The starting design is a 63-residue helical minibinder directed at a bacterial FCP1 homology domain-containing protein.

Target sequence: MNIFFDVDDTLITWDVKLRPDVVDVFKKLREDGHTIYLWSGYGPRWEVVRRFDLHEHIVDCFWKPLYDHHERLPELKVPFVPDFVIDDHVEIVNAFGGIHIVPASDNFQDDKEMWRVYEAIVAHAANLDASTAASDG

Starting binder sequence: QLSREEGEAIVREAAETIPDMELITRAREYADSLEDPARQEEVDTVLLAGIRRFRRSEREAAQ

Co-folded model of the target and the binder:
């Protein structure tokens, strides 16, 4: 799947700290055969990719459509509709399909949201496979 | 093609005027174009600090 992560409050806190388990979850998603993209209302956040050494995980970065979501993908040069999005804004999740994430906070000790997101992606992928297997059988 | 002085000035101005979409775009293009990792990190830090400042002010306004 082509998986799109929002940046602010999703992967990093307001004070630019990387959320717990981001790198480990990105590694697992790649091992599972997924491709990972970033998008943001502040544009293609390559400075975040550089700050946290994420180049091996992130295929591309885009502007996120904040309104007229599907209609604006071509003008923002997003080459396809995301298969699954992770965002702290419910309207983005509702527009593209995916999962809402609790905004990143300073309490990293209890923050397991990245692993909860990973489990949701695994479950979604398993449902797609079950759908395909049922048609064969 | 921006000189070093022009590029750094654009990055500082973008950091102070967030969320100016045009100026953020130019600042990031300058940062992305840099070949010296140490210089690139300095420019990235200024841009990140500007976004951080704006996001902090939004959090305070929402309280």
């Amino acid at each position: 799947m082509n998986i799109f992560f929002d940046v602010d409050d999703t992967l990093i806190t307001w004070d630019v700290k990387l959320r717990p388990d981001v790198v480990d979850v990105f590694k697992k998603l790649r091992e599972d055969g997924h491709t990972i993209y970033l998008w943001s209302g502040y544009g293609p956040r390559w400075e975040v990719v550089r700050r946290f050494d994420l180049h091996e995980h992130i295929v591309d970065c885009f502007w996120k459509p904040l309104y007229d979501h599907h209609e604006r993908l071509p003008e923002l040069k997003v080459p396809f509709v995301p298969d699954f999005v992770i965002d702290d804004h419910v309207e983005i999740v509702n527009a593209f399909g995916g999962i809402h994430i609790v905004p990143a906070s300073d309490n990293f000790q209890d923050d397991k949201e990245m692993w909860r997101v990973y489990e949701a992606i695994v479950a979604h992928a398993a449902n797609l496979d079950a759908s395909t297997a049922a048609s064969d059988g | 093609q921006l000189s070093r002085e022009e590029g750094e000035a654009i990055v500082r101005e973008a950091a102070e005027t967030i969320p100016d979409m045009e100026l953020i775009t130019r600042a990031r293009e300058y940062a992305d174009s840099l070949e010296d990792p140490a210089r690139q990190e300095e420019v990235d830090t200024v841009l990140l600090a500007g976004i951080r400042r704006f996001r902090r002010s939004e959090r305070e306004a929402a309280q």

All structures and binding effects described here are computed, and none has been measured experimentally.

The binder sets its second and third helices against a site made largely of loops and a helix. Binder R28, D32 and D44 form salt bridges with E47 and R50 on the target helix. Further along helix 3, binder R55 reaches the target's acidic pair D8 and D9, while nearby side chains lie against the rings of target W14 and Y42. Each variant is made from and compared with the working design, the best one so far.

## Variant 1: D32T

Binder D32, in helix 2, rests on target W46 and forms a salt bridge with target R50. With threonine there, the design is predicted to bind much worse. The binder adopts a different pose in which T32 has no lasting contact, probably because the branched side chain cannot reach the same partners.

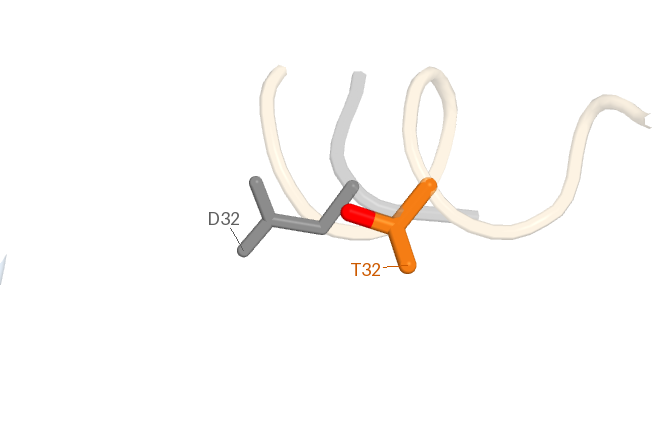
D32T with the old binder overlaid on the new pose, the old side chain gray and the new orange; target residues, blue in close-ups, are too distant to appear. The close-ups each come from a single predicted structure, whose polar contacts are dashed; the text counts only contacts that most of the models share.

## Variant 2: D44A+F54R

In binder helix 3, D44 touches target E47 and pairs with target R50, while F54 lies against target Y42. The calculation strongly disfavors the double substitution and finds no reliable placement for the binder. Losing either the salt bridge or the aromatic contact could be responsible.

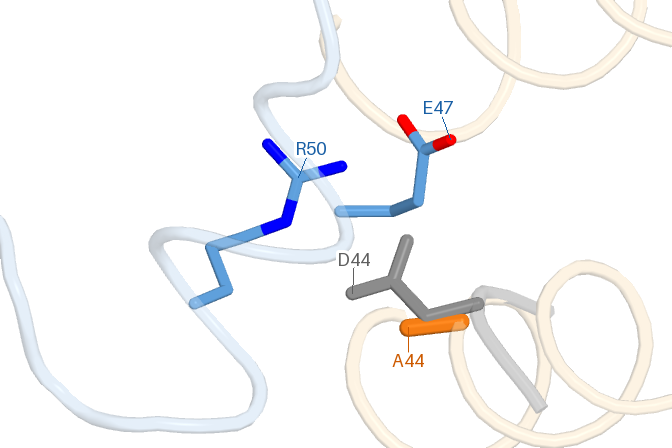
D44A overlaid on the earlier pose, with target E47 and R50.

## Variant 3: R28I

Binder R28, in helix 2, hydrogen-bonds to the backbone of target Y42 and P44 and pairs with target E47, although it lies near the like charge of target R45. The isoleucine variant is predicted to bind worse. I28 touches only target P44, and binder I24 gains target W63 while two helix 3 contacts disappear. The lost polar bonds seem to go uncompensated in this background.

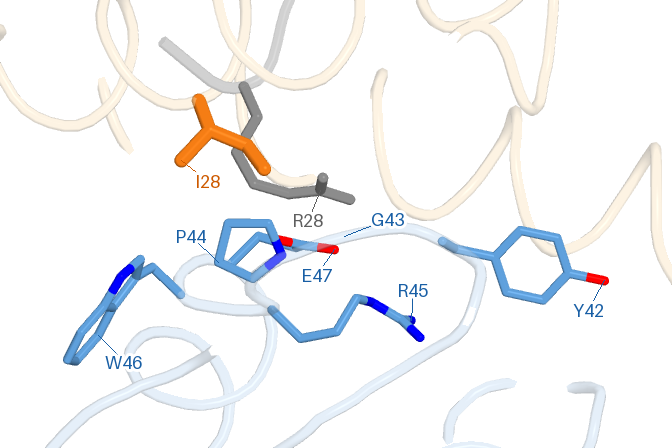
R28I beside the target segment from Y42 to E47.

## Variant 4: R55L

Binder R55 forms salt bridges with target D8 and D9 and lies against target W14 and Y42. Leucine is heavily disfavored by the calculation. It still touches D8 and Y42, and binder E58 gains a hydrogen bond to Y42, but these apparently cannot replace the charge pairing and the W14 contact.

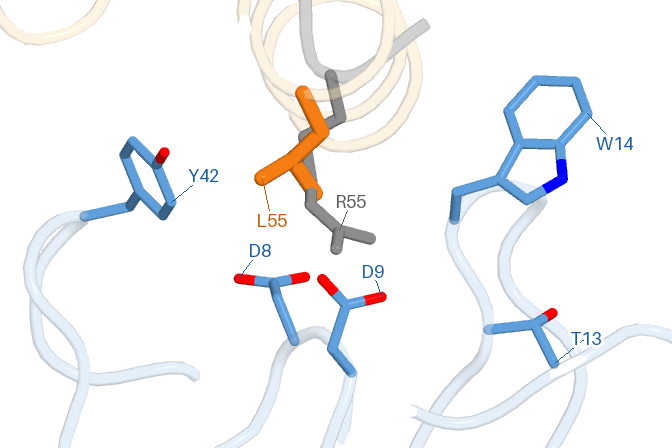
R55L among target D8, D9, T13, W14 and Y42.

## Variant 5: R28I+D32N

These substitutions remove two charges from helix 2, where R28 pairs with target E47 and D32 with target R50. The variant is predicted to bind better and becomes the working design. I28 lies against target G43 and P44, while N32 keeps the target W46 contact and hydrogen-bonds to R50. Binder P19 now meets target Y42, and binder I24 and T25 engage target W63.

Since R28I alone is disfavored, D32N makes the difference when I28 is present. The amide may preserve aspartate's reach while letting helix 2 settle differently.

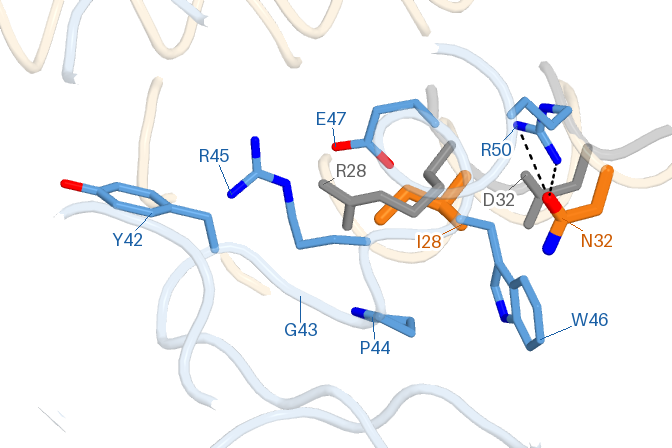
R28I+D32N with target Y42 through E47 and R50.

## Variant 6: T45D

Binder T45, in helix 3, has no persistent partner on the target. Aspartate leaves predicted binding essentially unchanged and is not retained. It merely grazes target R51, which suggests a peripheral position.

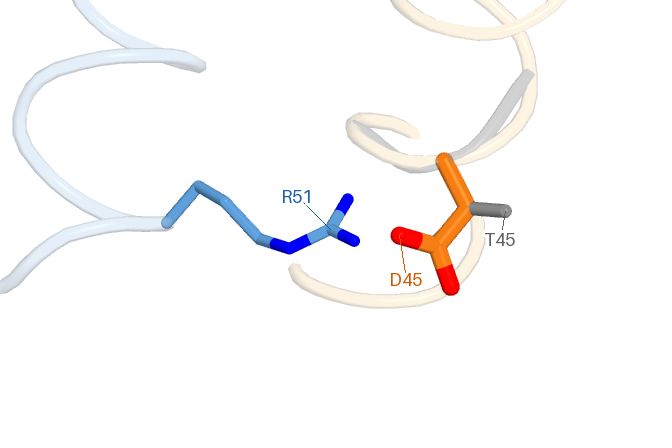
T45D near target R51.

## Variant 7: M21I+D44R

Binder M21, in helix 2, touches target W63, and binder D44 pairs with target R50. Predicted binding is far worse after these substitutions, and no dependable pose emerges. An arginine facing R50 plausibly turns attraction into repulsion, although M21I may contribute.

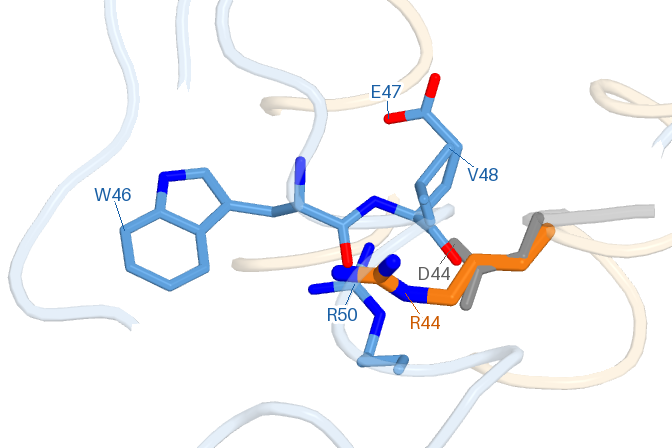
D44R overlaid on the earlier pose, with target W46, E47, V48 and R50.

## Variant 8: I28M+N32E

Binder I28 covers target G43 and P44, while binder N32 engages target W46 and R50. Lengthening both side chains is strongly disfavored by the calculation. M28 keeps the same partners, and E32 retains W46 but loses the bond to R50. Glutamate may be too long despite its complementary charge, but its effect cannot be separated from that of methionine.

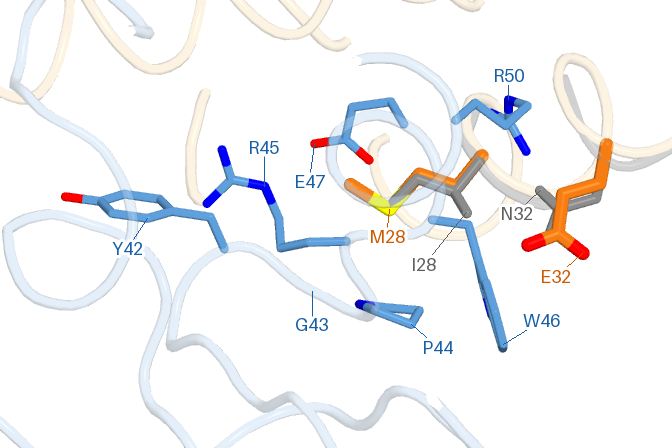
I28M+N32E with target Y42 through E47 and R50.

## Variant 9: R56P

Binder R56, in helix 3, leans on target W14. The proline variant is predicted to bind much worse. P56 still touches W14, but the binder shifts and its contacts with target Y42 and W63 rearrange. Proline lacks a backbone amide hydrogen and probably distorts the helix.

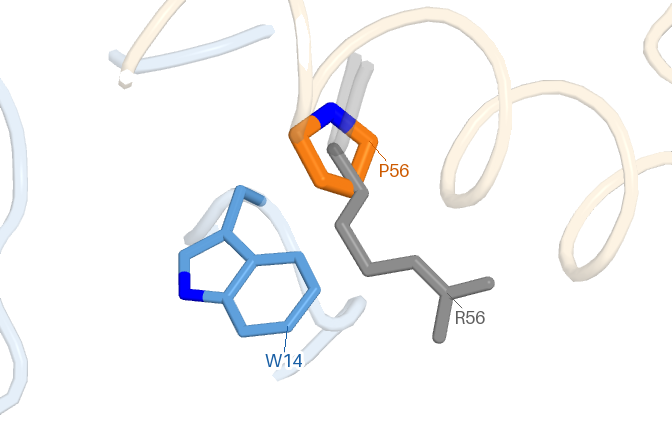
R56P beside target W14.

## Variant 10: D44H+E58L

Binder D44 holds its salt bridge to target R50, whereas E58, later in the same helix, only brushes target Y42. The calculation disfavors this pair by a wide margin, leaving the binder's position uncertain. Given how little E58 touches, loss of the charge at position 44 is the likelier cause.

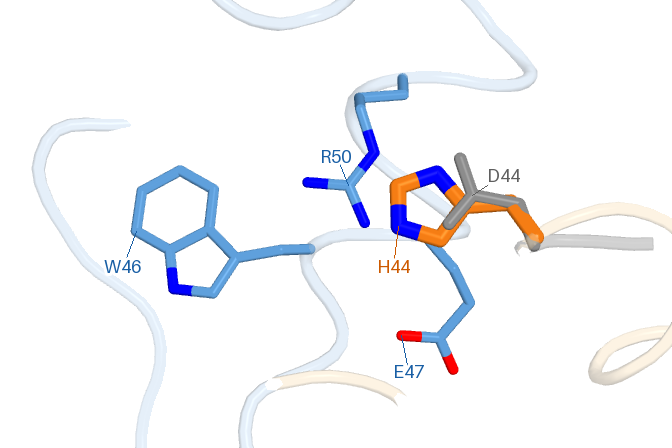
D44H overlaid on the earlier pose, with target W46, E47 and R50.

## Variant 11: I51P+R55K

In helix 3 of the working design, I51 touches target Y42, and R55 contacts target D8, D9, W14 and Y42. Together, the substitutions give much worse predicted binding. P51 stays against Y42, but K55 keeps only the D9 salt bridge. Proline may strain the helix, and lysine lacks the flat guanidinium group that suits aromatic neighbors.

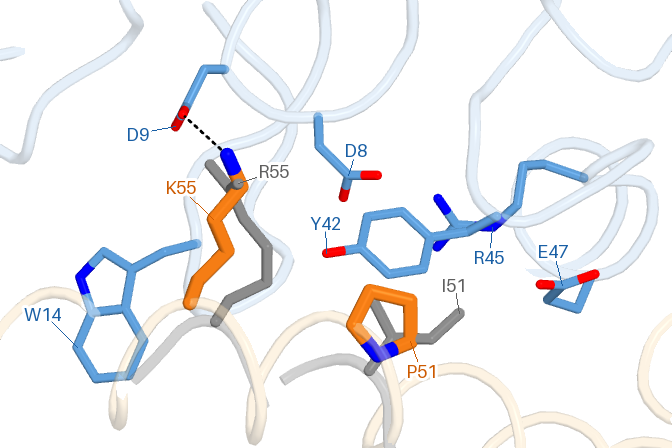
I51P+R55K with target D8, D9, W14, Y42, R45 and E47.

## Variant 12: P19L+R59M

Binder loop residue P19 meets target Y42, while R59 in helix 3 touches target W14 and pairs with target D106. This variant is disfavored by the calculation. Neither new side chain keeps a stable contact, so the added hydrophobic surface seems to offer nothing in return.

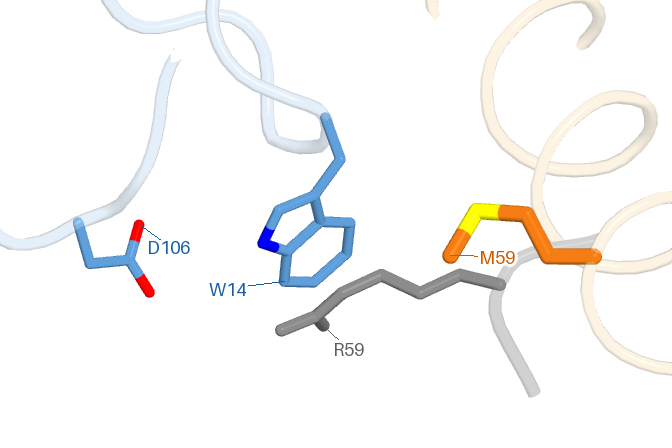
R59M with target W14 and D106.

## Variant 13: N32A+D44N

Binder N32 and D44 both engage target R50, through a hydrogen bond and a salt bridge respectively. With both replaced, the design is predicted to bind far worse and cannot be placed with confidence. Alanine's side chain cannot hydrogen-bond and asparagine is uncharged, so both links to R50 probably suffer.

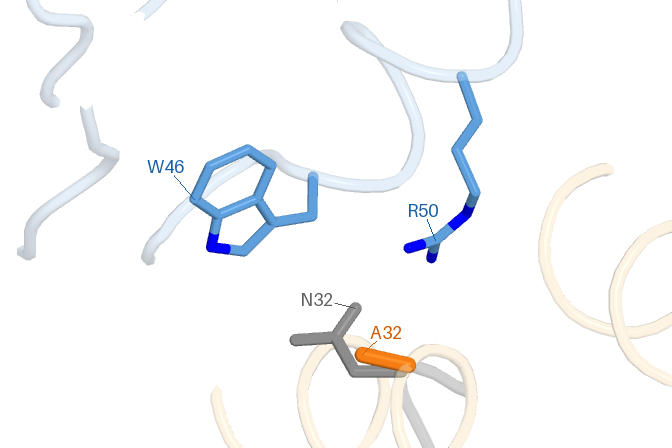
N32A overlaid on the earlier pose, with target W46 and R50.

## Variant 14: R55Q+R59N

Binder R55 and R59 both touch target W14, and they pair with target D9 and D106 respectively. The calculation strongly disfavors the neutral amides. Q55 hydrogen-bonds to target D8 and touches target Y42, while N59 has no steady partner. Hydrogen bonding appears to be a poor exchange for the salt bridges and tryptophan packing.

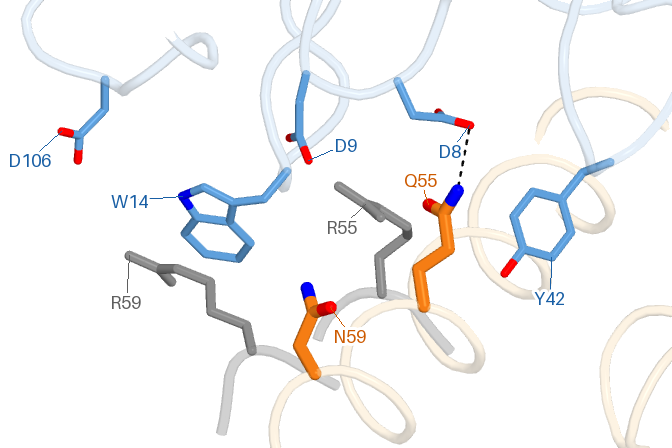
R55Q+R59N with target D8, D9, W14, Y42 and D106.

## Variant 15: L48V

Binder L48, in helix 3, sits against target V16, E47 and R51. The valine variant is predicted to bind much better and becomes the working design. Binder V48 keeps V16 and R51 but no longer touches E47. Target Y42 exchanges binder I18 and P19 for M21 and I28, and binder T25 takes over from M21 in packing against target W63. The smaller side chain may ease crowding beside the charged E47 and let helix 2 seat better.

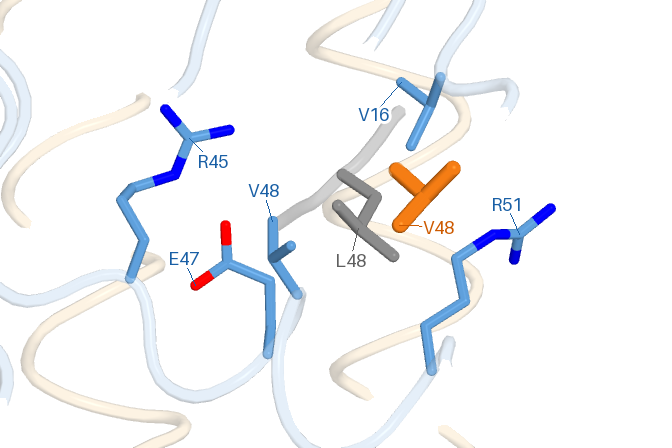
Binder L48V with target V16, R45, E47, V48 and R51.

## Variant 16: F54H

Binder F54 lies against the ring of target Y42. Histidine here is sharply disfavored by the calculation. H54 still touches Y42, but the packing newly gained by binder M21, T25 and I28 is lost. A smaller, more polar ring probably supports that arrangement less well.

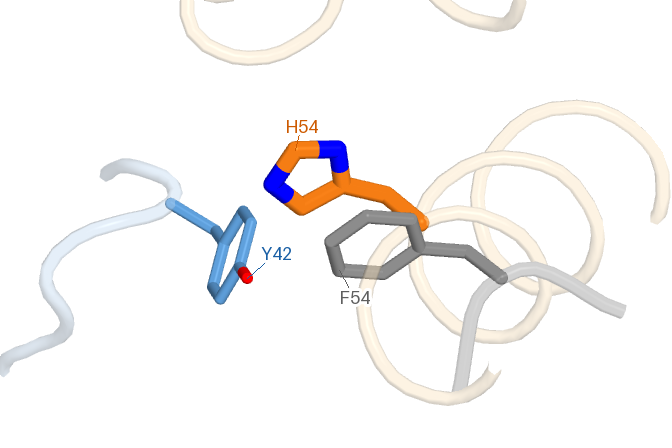
F54H beside target Y42.

## Variant 17: D44E+R59E

Binder D44 pairs with target R50, and binder R59 rests on target W14. With glutamate at both positions, the design is predicted to bind much worse and has no well-defined pose. Extra length at 44 may misalign the salt bridge, or an acid at 59 may be repelled by target D106.

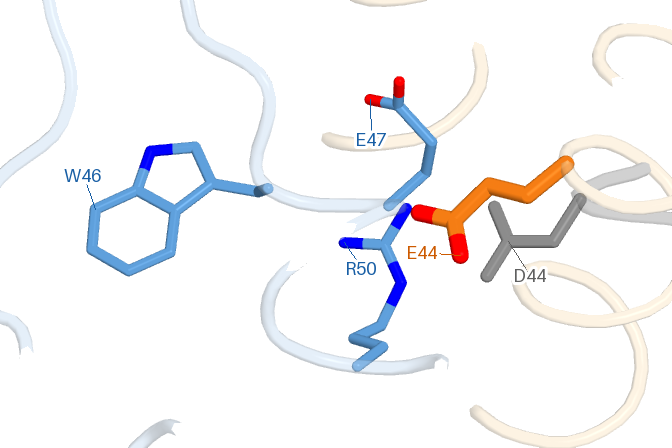
D44E overlaid on the earlier pose, with target W46, E47 and R50.

## The resulting design and its interface

The best design carries R28I+D32N+L48V. It is predicted to bind much better than the starting design, and its interface is modelled with confidence.

Final binder sequence: QLSREEGEAIVREAAETIPDMELITRAIEYANSLEDPARQEEVDTVLVAGIRRFRRSEREAAQ

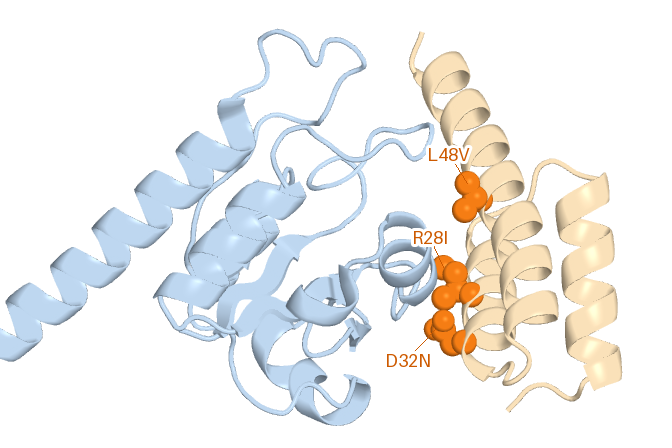
The final complex, with the target pale blue, the binder pale orange and the side chains that differ from the start as orange spheres.

The predictions favor a binder with two charged anchors on helix 3: aspartate at 44 facing target R50, and arginine at 55 spanning target D8, D9 and W14. Every variant that alters D44 loses a reliable pose, though each carries a second substitution. Between the anchors, the calculation prefers a compact valine at 48 against target V16 and R51, and phenylalanine at 54 against target Y42. Binder arginines 56 and 59 add packing on target W14.

On helix 2, the predictions favor isoleucine at 28 when accompanied by asparagine at 32. In the final model, I28 joins binder M21 on target Y42, while N32 touches target W46 and hydrogen-bonds to the backbone of target P44. The calculations argue against neutralizing or reversing the anchors, placing proline in helix 3, making position 54 polar, and using threonine at 32 or longer side chains at 28 and 32 together.